Scientist: The target is a TetR family transcriptional regulator from Pseudomonadota, and the binder is a nanobody.

Target sequence: MKTDPSNLIEVSLSLFRSKGYRRTSMADIGRASGLLKGSIYHHFPNKERLLIEVIQHVISLFEDGVFAEARRTELSEKVRLDRMVDAVESYYIQHRVCALVHLWPDALQESTEAREMIQTFFRDWRDLLASLLEPRYGPAEAERLATDALARIEGAVIWLQIVGEESALRQCSEQVRGLL

Starting nanobody: EVQLLESGGGLVQAGDSLRLSCAASGRTSIIGRMGWFRQAPGKEREFVAAILSLGDKTYYADSVKGRFTISRDNAKNTVYLQMNSLKPEDTAIYYCAAGRSFLAYRYNEPSSYDYWGQGTQVTVSS

How does it sit?

Colleague: Every structure and outcome here is computed, not measured. Numbering runs sequentially along each chain. The nanobody lies against a helical surface. In CDR3, Phe102 packs on the target's Ile59 and Met117, Leu103 on its Glu63, Phe67 and Asp124, and Tyr105 on its Asp127, Leu128 and Ser131. CDR1's Arg27 and CDR2's Lys57 form salt bridges with the target's Glu116 and Asp64, respectively.

Scientist: Take arginine 100 to lysine with tyrosine 105 to tryptophan, both in CDR3. Is that variant likely to gain or lose affinity?

Colleague: Likely to gain, by prediction. Arg100 only grazes the target's Thr120, whereas lysine forms a salt bridge with its Glu116. Tryptophan gives up tyrosine's hydrogen bond and packing with the target's Asp127, keeps Leu128 and Ser131, and reaches Arg71, which may suit its broader ring. Either mutation could be responsible, and both enter the baseline.

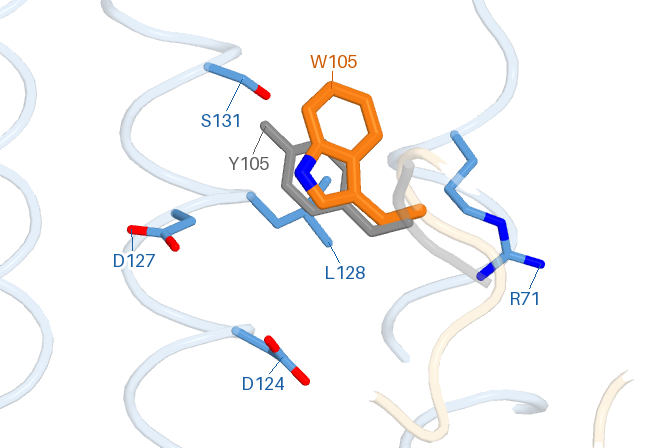
Tyrosine 105 to tryptophan near the target's Arg71, Asp127 and Leu128, with the old side chain gray, the new one orange and target residues blue. Only one of the repeated predictions is pictured each time, with dashes for its possible hydrogen bonds; the discussion ignores those that don't recur across predictions.

Scientist: Is phenylalanine 102 to isoleucine with alanine 104 to valine an upgrade?

Colleague: No, it's a large predicted downgrade. In the baseline, Phe102 packs on the target's Gln56, Ile59 and Met117, while Ala104 touches its Arg71 and makes a backbone hydrogen bond to its Glu63. The variant has no reliable pose, so contacts can't explain the loss.

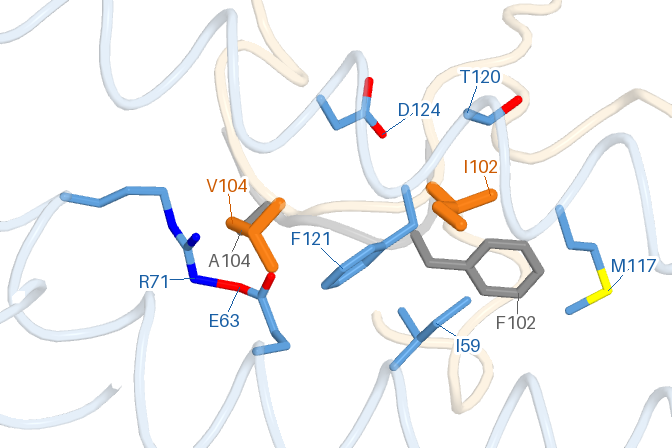
Phenylalanine 102 to isoleucine and alanine 104 to valine, near the target's Ile59, Glu63, Arg71 and Met117.

Scientist: How do leucine 52 to glycine and leucine 103 to phenylalanine affect recognition?

Colleague: Predicted recognition suffers badly, and no clear binding mode emerges. Leu52 in CDR2 has no steady target contact, though glycine could loosen that loop. A rigid ring may also fit poorly where Leu103 meets the target's Phe67 and Asp124.

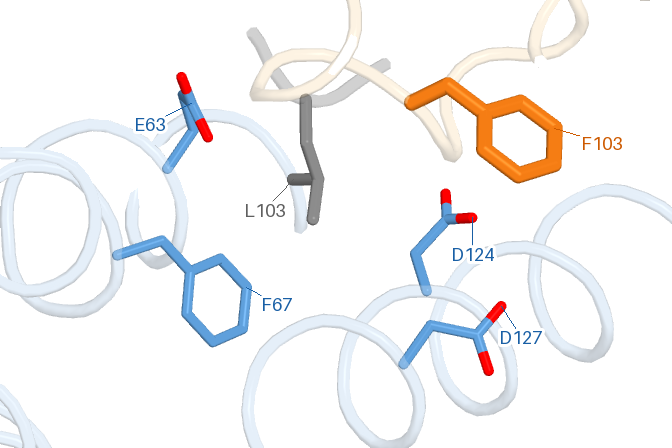
Leucine 103 to phenylalanine, laid onto the baseline pose near the target's Glu63, Phe67 and Asp124.

Scientist: Does leucine 103 to tyrosine with tryptophan 105 to alanine help or hurt?

Colleague: It's predicted to hurt greatly, leaving the placement uncertain. Tyrosine puts another ring at 103, and alanine's methyl can hardly replace Trp105's packing on the target's Arg71, Leu128 and Ser131.

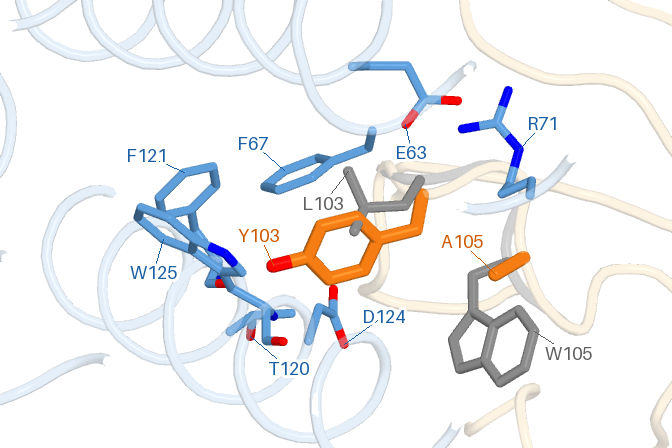
Leucine 103 to tyrosine and tryptophan 105 to alanine, laid onto the baseline pose near the target's Phe67, Arg71 and Asp124.

Scientist: Would serine 29 to aspartate with serine 101 to tyrosine gain or lose affinity?

Colleague: It's expected to lose a lot, with no dependable pose. In the baseline, Ser29 hydrogen-bonds to the target's Glu113 and Ser101 to its Asp124. Aspartate may be repelled by that acidic surface, and tyrosine may be too bulky.

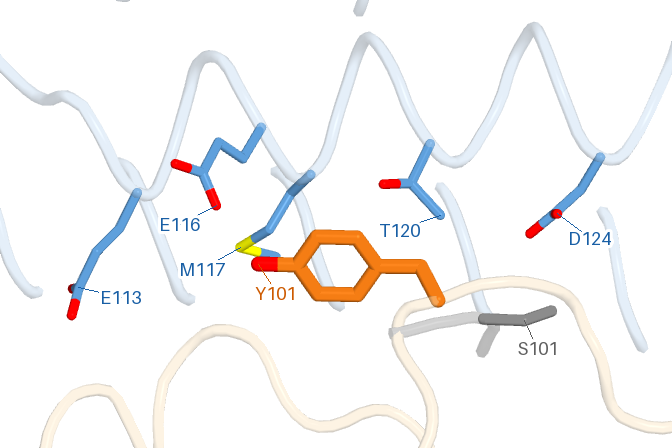
Serine 101 to tyrosine, laid onto the baseline pose near the target's Thr120 and Asp124.

Scientist: Is lysine 57 to arginine with phenylalanine 102 to isoleucine an upgrade?

Colleague: Yes, a predicted upgrade, and both carry forward. Arg57 keeps the salt bridge to the target's Asp64 and adds packing on its Glu63. Ile102 keeps the target's Ile59 but trades Gln56 and Met117 for Thr120 and Phe121. The backbones of Ile102 and Leu103 now hydrogen-bond to the target's Asp124, so a smaller side chain may let the loop settle closer, although Lys100 loses its salt bridge. The same isoleucine fares poorly in the earlier pairing, so context seems to matter.

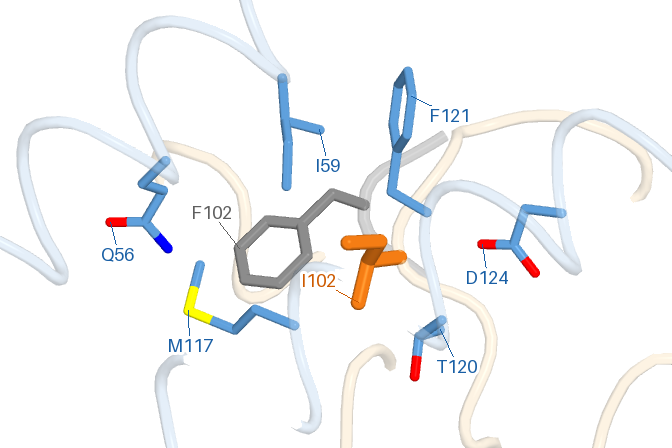
Phenylalanine 102 to isoleucine, near the target's Ile59, Thr120, Phe121 and Asp124.

Scientist: What do isoleucine 102 to tyrosine and leucine 103 to serine do to recognition?

Colleague: It suffers severely in the prediction, which finds no convincing pose. Both original residues cover hydrophobic target surface, including Ile59, Phe67 and Phe121. Tyrosine may crowd it, while small, polar serine would leave part uncovered.

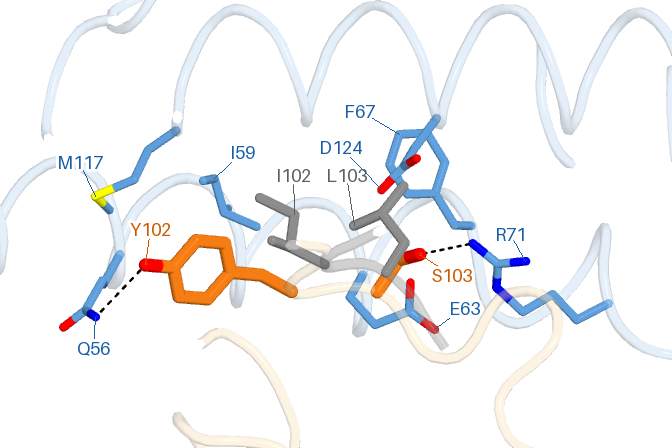
Isoleucine 102 to tyrosine and leucine 103 to serine, near the target's Ile59, Phe67 and Asp124.

Scientist: Does isoleucine 30 to phenylalanine with serine 53 to threonine help or hurt?

Colleague: It's predicted to help, and both join the baseline. In CDR1, Ile30 only brushes the target's Glu116, but Phe30 packs on Glu116 and Met117 and makes a backbone hydrogen bond to Glu116. The nanobody's Arg27 loses its salt bridge there. Position 53 just skims the target's Gln56 either way, so the ring is the likelier contributor, though it isn't tested alone.

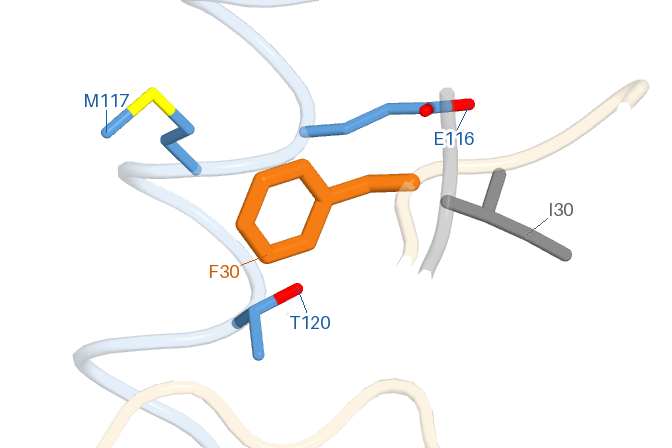
Isoleucine 30 to phenylalanine, near the target's Glu116, Met117 and Thr120.

Scientist: Is alanine 104 to valine with serine 112 to lysine likely to gain or lose affinity?

Colleague: The prediction is a gain, and both are kept. Valine retains alanine's contacts and adds packing on the target's Glu63. Ser112 in CDR3 has no steady contact, whereas lysine reaches the target's Asp127 for a salt bridge. Ile102 slips off the target's Phe121. Ile102 and Val104 now coexist, so their earlier poor showing may reflect the surrounding sequence.

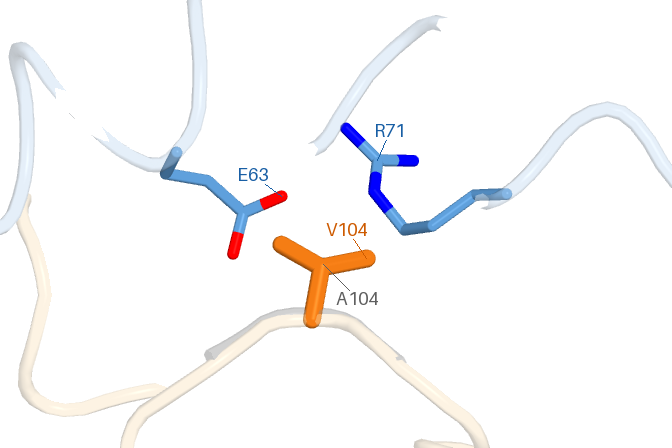
Alanine 104 to valine, near the target's Glu63 and Arg71.

Scientist: Is serine 101 to arginine with valine 104 back to alanine an upgrade?

Colleague: No, it's a predicted downgrade. Arginine replaces serine's hydrogen bond with salt bridges to the target's Asp124 and Asp127, but the nanobody's Lys112 loses its own bridge to Asp127, perhaps through competition. Alanine also gives up valine's packing on the target's Glu63. New salt bridges don't guarantee a net gain.

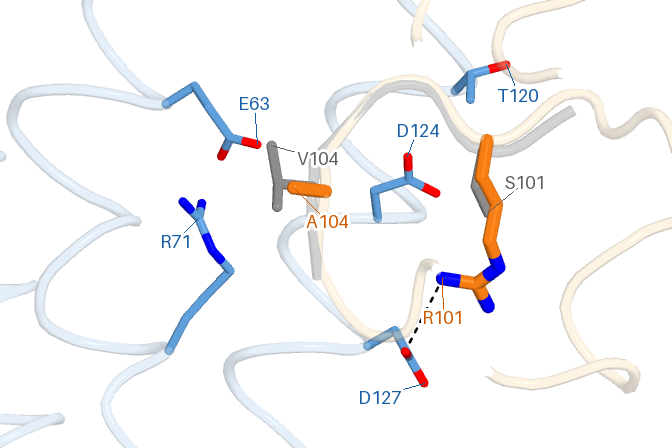
Serine 101 to arginine and valine 104 to alanine, near the target's Glu63, Asp124 and Asp127.

Scientist: How does recognition respond to threonine 28 to isoleucine with leucine 54 to phenylalanine?

Colleague: Modelled recognition suffers. Position 28 makes no steady contact either way. In CDR2, Leu54 lies along the target's Gln56, Ile59, Ser60 and Glu63, while phenylalanine keeps only Gln56 and picks up Met117. The nanobody's Arg57 also comes near the target's like-charged Arg71. Those costs may outweigh Lys100's restored salt bridge.

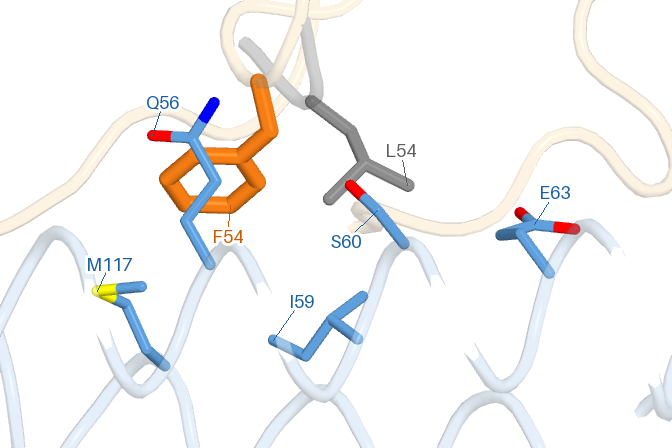
Leucine 54 to phenylalanine, near the target's Gln56, Ile59, Ser60, Glu63 and Met117.

Scientist: Does arginine 57 back to lysine with leucine 103 to valine help or hurt?

Colleague: It's expected to hurt badly, and the pose is unresolved. Lysine can bridge to the target's Asp64, as it does initially. That casts more suspicion on valine, which may be too short to match Leu103's packing on the target's Phe67 and Phe121.

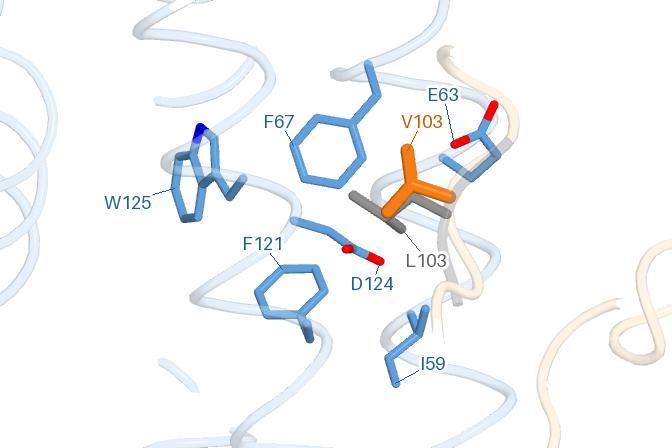
Leucine 103 to valine, near the target's Phe67, Phe121 and Asp124.

Scientist: Should serine 29 to aspartate with leucine 103 to phenylalanine gain or lose affinity?

Colleague: A large loss is predicted, without a trustworthy pose. Aspartate puts negative charge where Ser29 grazes the target's Glu116, and the ring may again misfit beside its Phe67. Each mutation has also fared poorly with another partner, so I can't separate them.

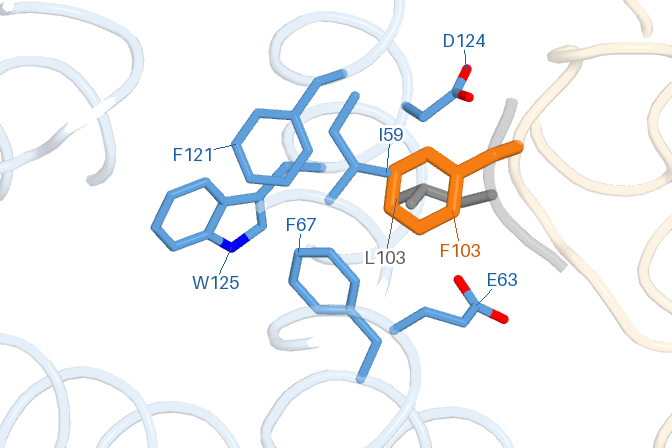
Leucine 103 to phenylalanine, near the target's Phe67, Phe121 and Asp124.

Scientist: Is phenylalanine 30 to arginine with serine 101 to arginine an upgrade?

Colleague: No, it's a steep predicted downgrade with no settled pose. Arg101 allows a pose in its earlier pairing, which suggests that losing Phe30's packing on the target's Glu116 and Met117 matters. Complementary charge doesn't appear to substitute for the ring.

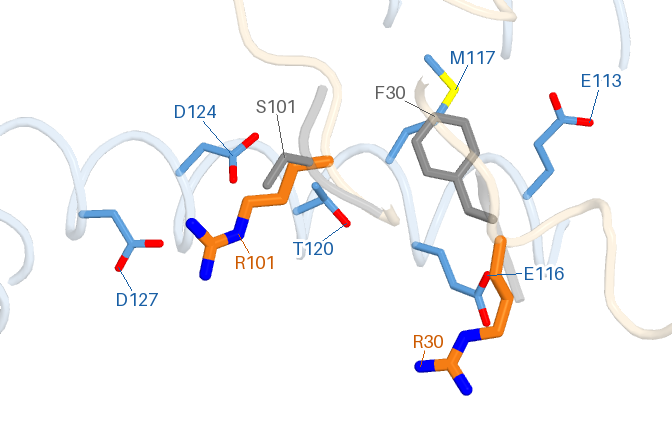
Phenylalanine 30 to arginine and serine 101 to arginine, laid onto the baseline pose near the target's Glu116, Met117 and Asp124.

Scientist: How do leucine 103 to tyrosine and tryptophan 105 to histidine affect recognition?

Colleague: Computed recognition falls sharply, and the placement is unreliable. Tyrosine may crowd Leu103's site, while smaller, more polar histidine probably can't cover the target's Arg71, Thr73, Leu128 and Ser131 as Trp105 does.

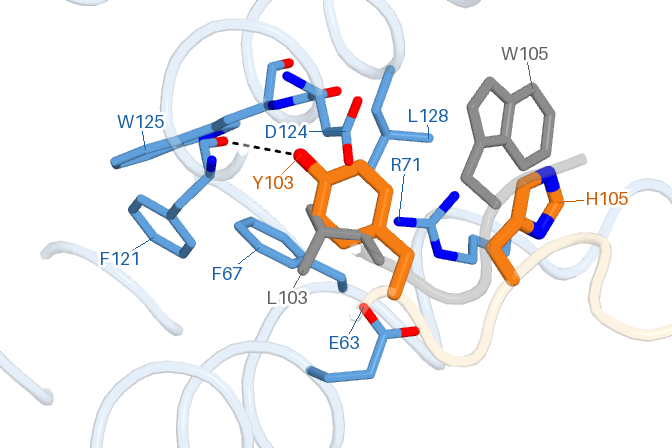
Leucine 103 to tyrosine and tryptophan 105 to histidine, near the target's Phe67, Arg71 and Leu128.

Scientist: Does serine 29 to glycine with leucine 103 to valine help or hurt?

Colleague: It's predicted to hurt a great deal, though a pose remains. Glycine, like serine, only grazes the target's Glu116. Valine keeps the contacts with the target's Phe67 and Asp124 but loses Phe121, and Trp105 loses the target's Thr73. That fits valine being too short, although glycine's flexibility could contribute.

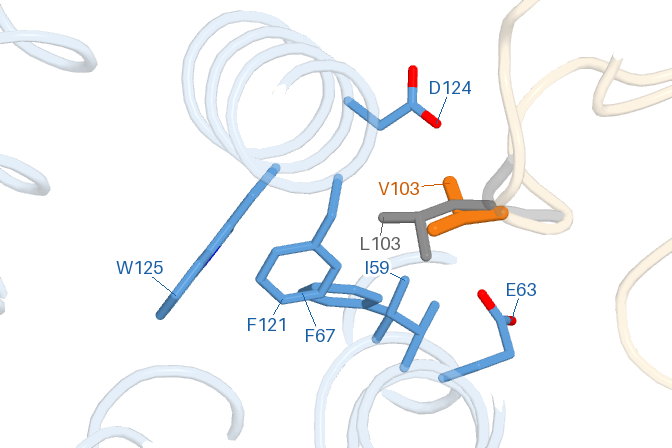
Leucine 103 to valine, near the target's Phe67, Phe121 and Asp124.

Scientist: Which design is best overall?

Colleague: The baseline carrying Phe30, Thr53, Arg57, Lys100, Ile102, Val104, Trp105 and Lys112. It's predicted to bind far better than the start, with a confidently modelled interface.

Final nanobody: EVQLLESGGGLVQAGDSLRLSCAASGRTSFIGRMGWFRQAPGKEREFVAAILTLGDRTYYADSVKGRFTISRDNAKNTVYLQMNSLKPEDTAIYYCAAGKSILVWRYNEPSKYDYWGQGTQVTVSS

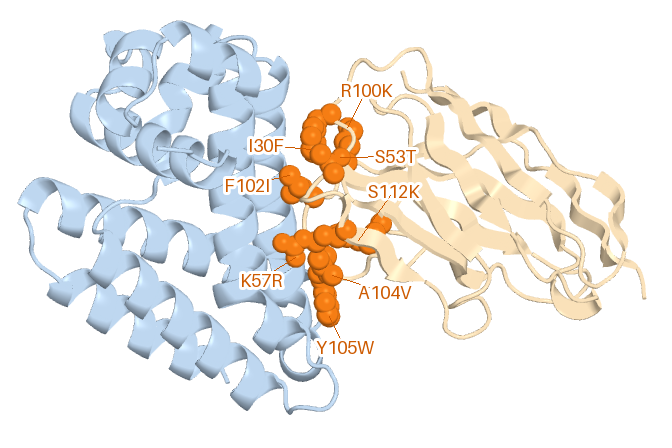
The whole final complex, with the target pale blue, the binder pale orange and side chains that differ from the start as orange spheres.

Scientist: What does this target want from a binder?

Colleague: Since the mutations come in pairs, individual preferences are inferences. The predictions favor a hydrophobic CDR3 core: Ile102 on the target's Ile59 and Thr120, Leu103 on its Phe67 and Phe121, Val104 on its Glu63 and Arg71, and a broad Trp105 over its Arg71 and Leu128. A small Ser101 and the loop's backbone hydrogen-bond to the target's Asp124.

Around that core, they favor aromatic Phe30 on the target's Met117, aliphatic Leu54 along its Gln56 to Glu63 stretch, and positive Arg57 and Lys112 facing its Asp64 and Asp127. They disfavor replacing Leu103 above all, since every variant that does so fares far worse. They also weigh against shrinking Trp105, bulk at 101, a ring at 54, arginine at 30 and negative charge at 29.